Researcher: The target is the bacterial mitomycin resistance protein: MAESTRRLGDLISIGPAMLRDFELLRIRSVVQLARQNPERMYSTLNRLTGKRQDPCVLDTFCAAVAQAKNPRLPAEQCAWWYWSKKRKTGKK

The starting minibinder is: GSDDFFDAEEVANYAGRNAESEEEIETFSPKLMKALGKEAAEEMVKKLGEEKAKELIKKAYEKYKAQ

Predicted structure:
């Protein structure tokens, strides 16, 4: 039930800048977001804007896609910073 | 621990990207803090103090605003 009613702005770690990024990427729904690849979203955004985005943008895409795929994702994994730590350390 | 991966510039960049005004940064508005996330916000303030944290976020904000 909650998944079908979630808006992109309801996702944890998703603020105004990320909503603008989703608009550029033509991603308009949580269902659509669940089908995306975070690395590909990041590379596409860099190409569209002509600038290499800060890596926190990639981390936030990872958090967003994970939440879109799983409405009951543990809160720790909903935070962009979890993905930042995972990226920086490789894996534990 | 959290300081193994804490990168003040990265956290400030995230917060600055999401700020809509200097007032949001200066006040640590609920909207901005929600976007940044509790853990990241607390660590930044813990490591740097509020004033330095705001300074770094404002620098990032100006960088993104100029783009």
């Amino acid at each position: 039930m909650a998944e079908s009613t979630r808006r992109l702005g309801d996702l944890i770690s998703i603020g105004p800048a990320m909503l603008r990024d989703f608009e550029l990427l033509r991603i308009r729904s949580v269902v659509q977001l669940a089908r995306q690849n975070p690395e590909r979203m990041y590379s596409t955004l860099n190409r569209l804007t002509g600038k290499r985005q800060d890596p926190c943008v990639l981390d936030t895409f990872c958090a967003a896609v994970a939440q879109a795929k799983n409405p009951r994702l543990p809160a720790e994994q909903c935070a962009w910073w979890y993905w930042s730590k995972k990226r920086k350390t490789g894996k534990k | 621990g959290s300081d193994d991966f804490f990168d003040a510039e990265e956290v400030a960049n995230y917060a600055g990207r999401n700020a809509e005004s200097e007032e949001e940064i200066e006040t640590f508005s609920p909207k901005l803090m929600k976007a940044l996330g509790k853990e990241a916000a607390e660590e930044m303030v813990k490591k740097l103090g509020e004033e330095k944290a705001k300074e770094l976020i404002k620098k990032a904000y100006e960088k993104y605003k100029a783009q």

Modeller: All structures and binding effects here are computed, not measured in a laboratory.

Researcher: What does N13R in the binder do?

Modeller: Predicted affinity is essentially unchanged. Asn13, in helix 1, hydrogen-bonds to the target's Asp54, and arginine forms a salt bridge instead, apparently an even trade. The starting design remains the running best.

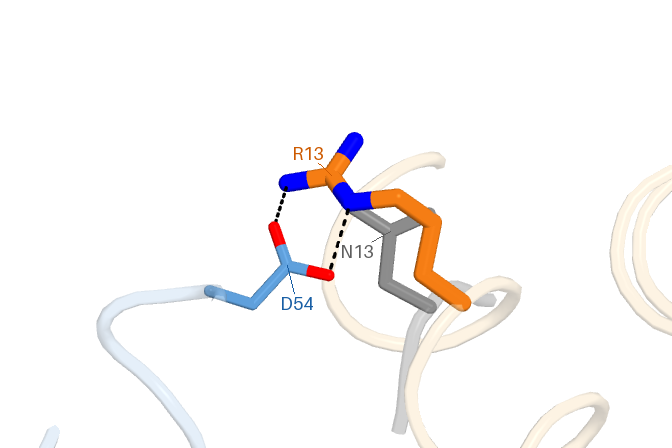
N13R beside the target's Asp54, with the old side chain gray, the new one orange and target residues blue. Here and below, any dashes link polar atoms that lie close in one sampled model; the discussion ignores those that don't recur across predictions.

Researcher: What about D7E with A40E?

Modeller: The pair is expected to hurt. Originally, loop residue Asp7 pairs with the target's Lys88, and Ala40 in helix 4 rests against its Trp81. The mutant has no reliable placement, so I can only suspect that glutamate is too large or charged for position 40.

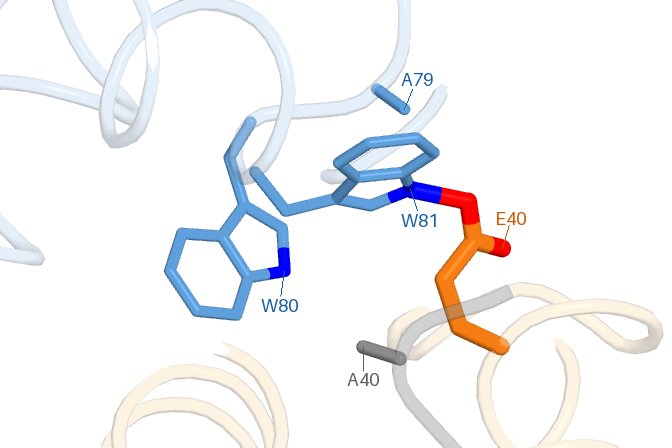
A40E with the target's Ala79, Trp80 and Trp81.

Researcher: And V11A, E39K and E43T?

Modeller: Computed binding goes down. Val11 touches the target's Trp80 and Trp81, while alanine reaches only Trp80. Lysine at 39 cannot keep glutamate's salt bridge to the target's Lys85. Either loss could matter; position 43 has no steady contact.

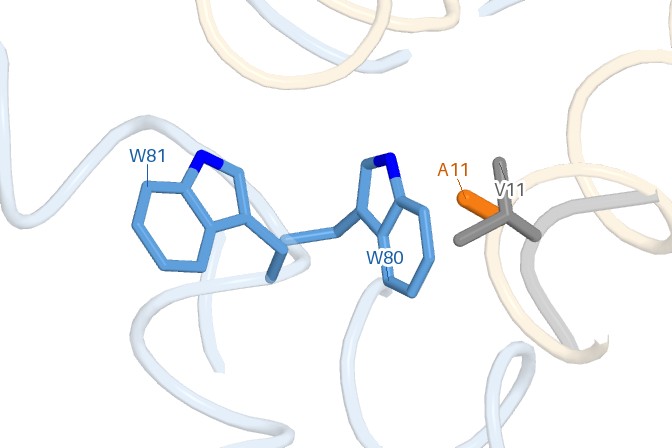
V11A with the target's Trp80 and Trp81.

Researcher: How do F5L, E20Q and A40R fare?

Modeller: Predicted affinity is lower. Leu5 loses phenylalanine's packing on the target's Lys85 and backbone hydrogen bond to its Lys88, and Gln20 only grazes its Pro16. Arg40 still meets the target's Trp81, but the binder's Phe6 and Glu39 lose it, perhaps through crowding.

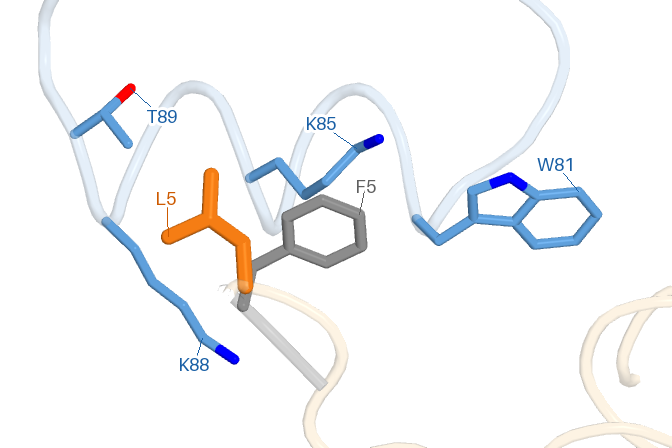
F5L with the target's Trp81, Lys85, Lys88 and Thr89.

Researcher: Suppose helix 1 takes E10L, R17Q and N18L.

Modeller: That is expected to reduce affinity sharply. Glu10 forms salt bridges with the target's Arg87 and Lys88, and Arg17 with its Asp21, while Asn18 is peripheral. Neutral replacements cannot make those bridges, a plausible cause, though the mutant's placement is too uncertain to tell.

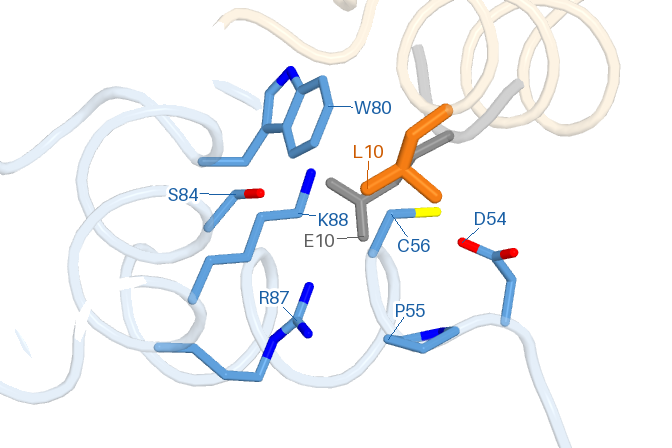
E10L, with the mutant laid onto the earlier pose, near the target's Trp80, Arg87 and Lys88.

Researcher: What happens with Y14F?

Modeller: Predicted affinity is higher, and this mutant becomes the running best. Tyr14 hydrogen-bonds to the backbone of the target's Ser13 and lies against its Cys56, Thr60 and Trp80. Phenylalanine keeps that packing and leans on Ser13 instead. Burying a hydroxyl means stripping away its water, and here the hydrogen bond may not repay that cost.

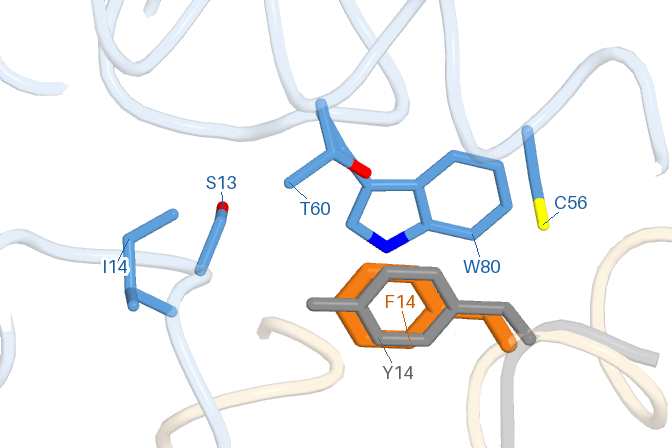
Y14F among the target's Ser13, Cys56, Thr60 and Trp80.

Researcher: With Phe14 in place, what of F5D and G16A?

Modeller: They are computed to be unfavorable. Phe5 now rests on the target's Thr89, a contact aspartate gives up. Position 16 makes no lasting contact, so I suspect position 5, without proof.

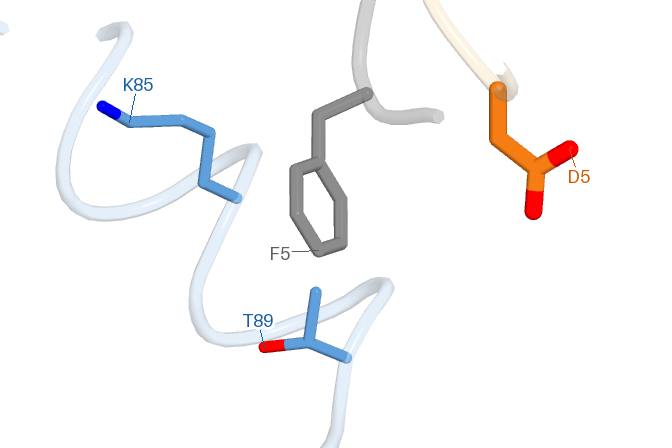
F5D near the target's Lys85 and Thr89.

Researcher: And F14Y together with Y64A?

Modeller: Computed binding falls. Tyr14 regains its hydrogen bond, consistent with that bond being no net benefit. But Ala64 also drops a faint contact with the target's Asp54, and the binder's Asn13 and Arg17 lose their polar partners, so the cause may be shared.

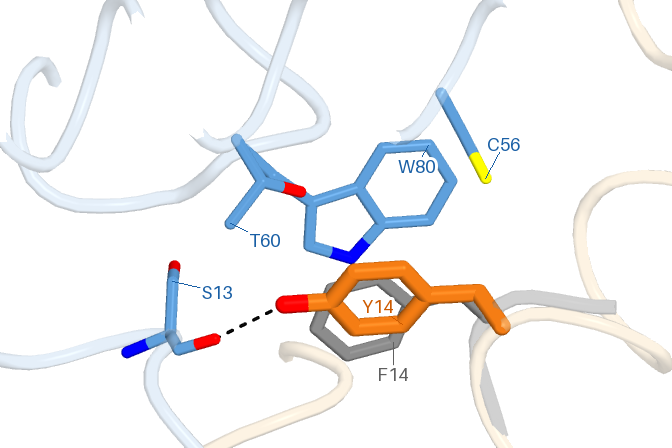
F14Y with the target's Ser13, Cys56, Thr60 and Trp80.

Researcher: What do Y64H and Q67W do?

Modeller: These substitutions are expected to hurt. In helix 5, His64 brushes the target's Ala17 and Arg20 rather than its Asp54, and terminal Trp67 loses glutamine's light touch on its Lys51. Such faint contacts explain little.

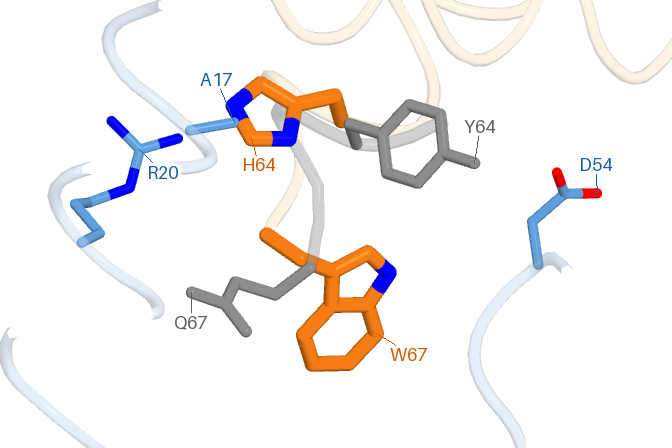
Q67W and Y64H with the target's Ala17, Arg20 and Asp54.

Researcher: How about F14Y with M33A?

Modeller: Predicted affinity drops. Tyr14 keeps the ring's packing and adds the hydrogen bond to the target's Ser13, again suggesting the hydroxyl is unhelpful. Met33 has no stable target contact, though shortening it could disturb the binder's fold.

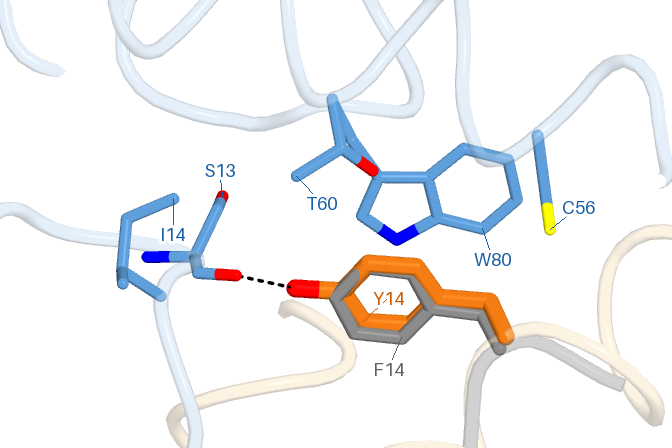
F14Y beside the target's Ser13, Cys56, Thr60 and Trp80.

Researcher: And E39S with A40V?

Modeller: The combination is computed to be unfavorable. Serine loses Glu39's packing on the target's Trp81 and salt bridge to its Lys85. Val40 still touches Trp81, but its bulk gains no new partner, and the binder's Glu43 loses contact with that ring.

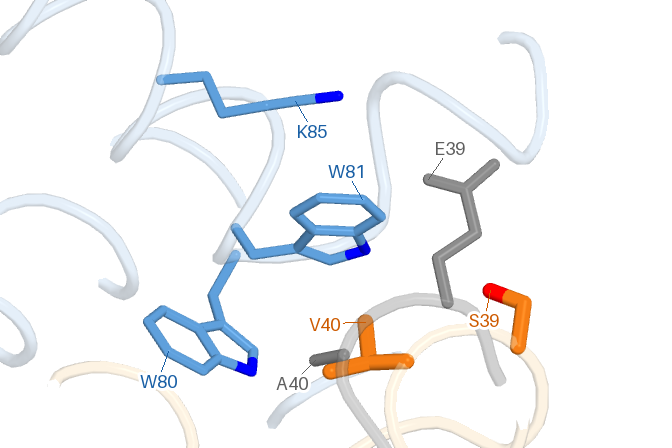
A40V and E39S with the target's Trp80, Trp81 and Lys85.

Researcher: What comes of F5T, N18W and E62K?

Modeller: Computed binding goes up, making this the running best. Thr5 trades contact with the target's Thr89 for packing on its Lys85 and Lys88, plus a backbone hydrogen bond to Lys88. Trp18 lies against the target's Gly15, where asparagine hydrogen-bonded. Lys62 has no steady partner. Better seating of the loop may contribute, but no substitution is isolated.

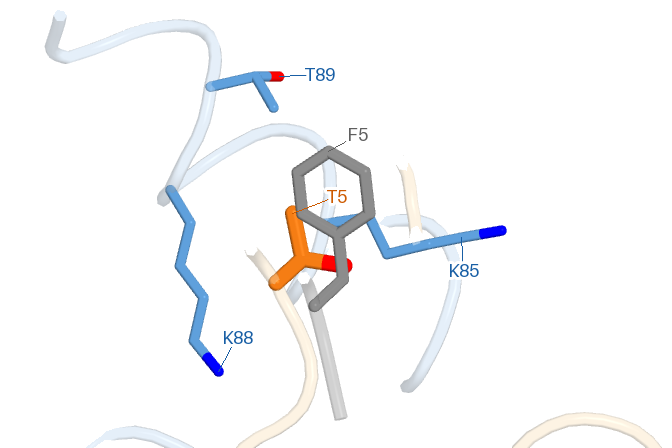
F5T with the target's Lys85, Lys88 and Thr89.

Researcher: Then D3S and F28G on that design?

Modeller: They are expected to enhance affinity, and both join the running best. Neither loop position holds a target contact before or after, so the contacts leave this gain unexplained.

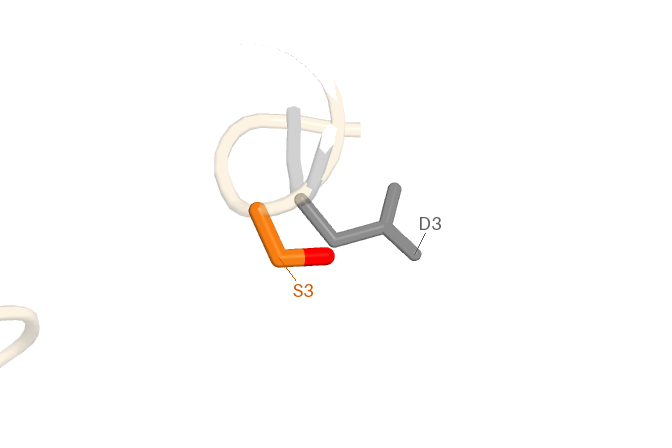
D3S, with no target residue close enough to draw.

Researcher: What about T5D and G37S?

Modeller: Predicted affinity is much lower. Asp5 loses threonine's hold on the target's Lys85 and Lys88, although the binder's Asp7 gains a salt bridge to Lys88. Ser37 just skims the target's Ala79 and Trp81. Nearby lysines alone seem insufficient to make an acid suit position 5.

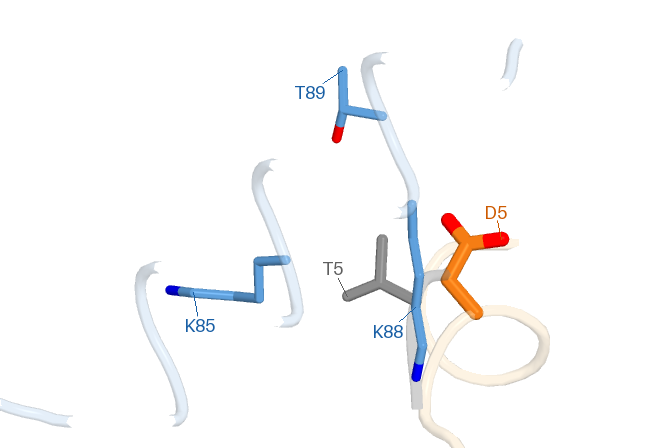
T5D near the target's Lys85, Lys88 and Thr89.

Researcher: And F6W, L36R and Q67E?

Modeller: Computed binding goes down steeply, and the binder docks differently. Trp6 loses phenylalanine's contact with the target's Trp81. Leu36's backbone hydrogen-bonded to the target's Trp80, whereas Arg36 pairs with its Asp21. Glu67 leaves the target's Lys51 for its Lys85. The new salt bridges apparently cannot replace the original fit.

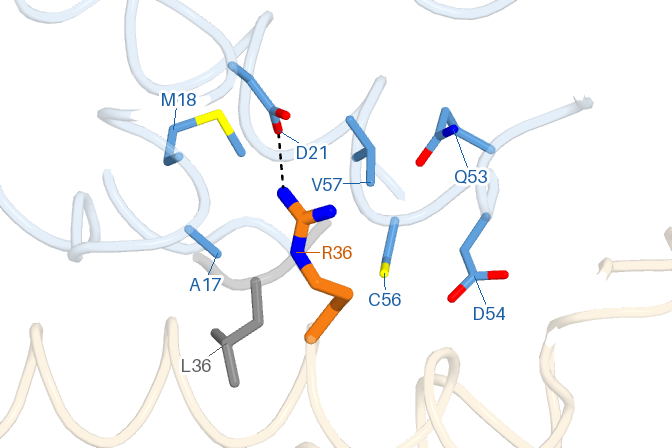
L36R, with the old binder laid onto the new pose, near the target's Ala17, Asp21 and Val57.

Researcher: How do T5V, V11A and F14V compare?

Modeller: They are expected to hurt badly. Val5 keeps the backbone bond to the target's Lys88 but packs on its Trp81 instead of Lys85. Ala11 loses Trp81, and Val14 loses the target's Ser13. The smaller side chains at 11 and 14 probably underfill the space around its tryptophans.

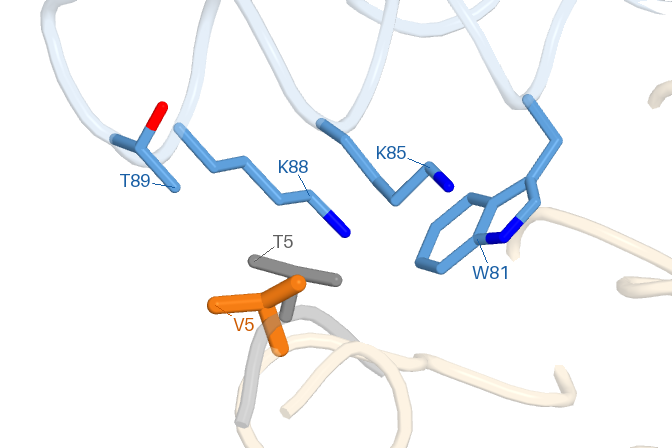
T5V with the target's Trp81, Lys85, Lys88 and Thr89.

Researcher: What of K34F and A40L?

Modeller: The pair is computed to be strongly unfavorable. Phe34 loses lysine's marginal contact with the target's Ile12. Leu40 reaches its Trp80 as well as Trp81, yet the binder's Leu36 loses its hydrogen bond, Glu39 its packing and Thr5 its packing on the target's Lys88. Leucine may wedge the surfaces apart.

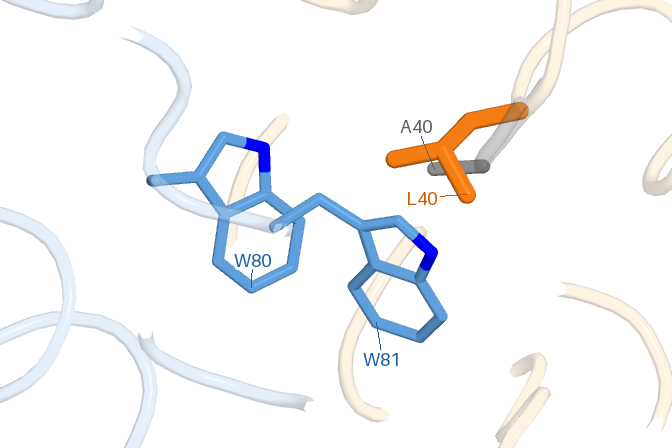
A40L against the target's Trp80 and Trp81.

Researcher: And D4E?

Modeller: Predicted affinity hardly moves. Neither acid engages the target from this loop position, and the running best keeps Asp4.

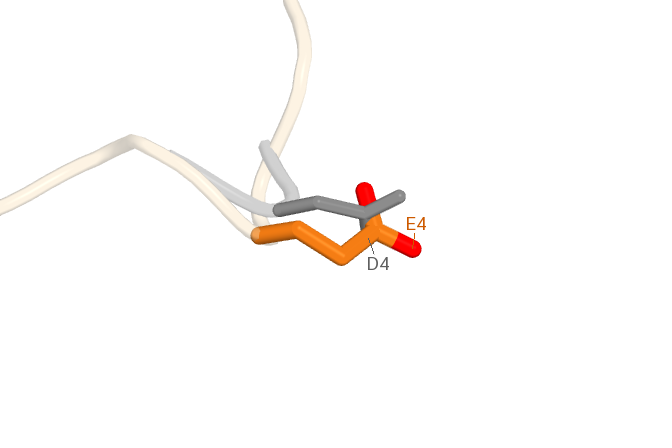
D4E, with no target residue near enough to show.

Researcher: What do G1S and E10D do?

Modeller: They are expected to help, and the mutant becomes the running best. Asp10 keeps the salt bridges to the target's Arg87 and Lys88 and packs on its Trp80 and Lys88 instead of Pro55, though it remains near its like-charged Asp59. The target's Asp54 loses a hydrogen bond from the binder's Asn13 but gains its Lys63 and Tyr64 as partners. The shorter acid may fit better, although Ser1, with no steady contact, could also contribute.

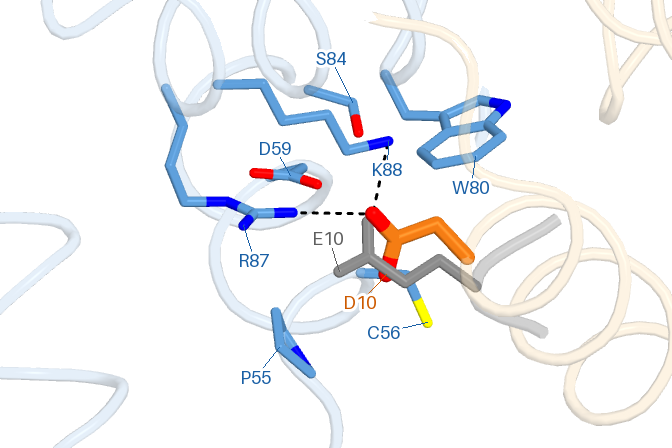
E10D with the target's Pro55, Asp59, Trp80, Arg87 and Lys88.

Researcher: Which design is best overall?

Modeller: That one, with far higher predicted affinity than the start and a confidently modelled interface. It carries G1S, D3S, F5T, E10D, Y14F, N18W, F28G and E62K: SSSDTFDAEDVANFAGRWAESEEEIETGSPKLMKALGKEAAEEMVKKLGEEKAKELIKKAYKKYKAQ

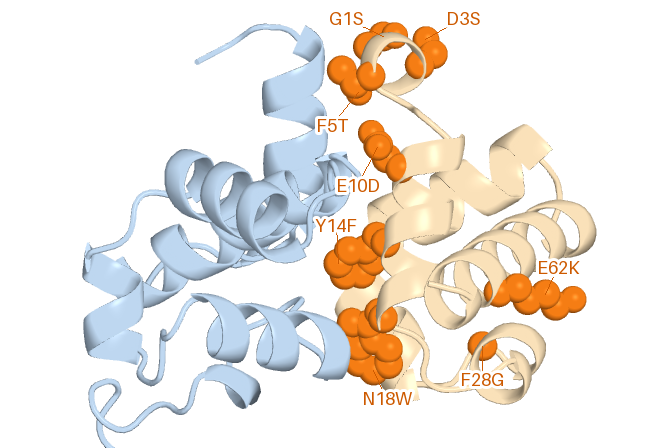
The final complex, with the target pale blue, the binder pale orange and side chains that differ from the start as orange spheres.

Researcher: What does this target want from a binder?

Modeller: The predictions favor close nonpolar packing around the target's Trp80 and Trp81, supplied by the binder's Phe6, Val11, Phe14 and a small Ala40, with Leu36's backbone hydrogen-bonding to Trp80. Phenylalanine over tyrosine at 14 is the only gain traced to a single substitution.

Around that patch, they favor complementary charges: an acid at binder position 10 for the target's Arg87 and Lys88, Glu39 for its Lys85 and Arg17 for its Asp21. Threonine appears to suit position 5, against the target's Lys85 and Lys88.

They disfavor enlarging 40, shrinking 11 or 14, putting aspartate at 5 and removing those charge pairs, though these lessons come from combined substitutions. An added hydrogen bond or salt bridge is no guarantee of higher predicted affinity.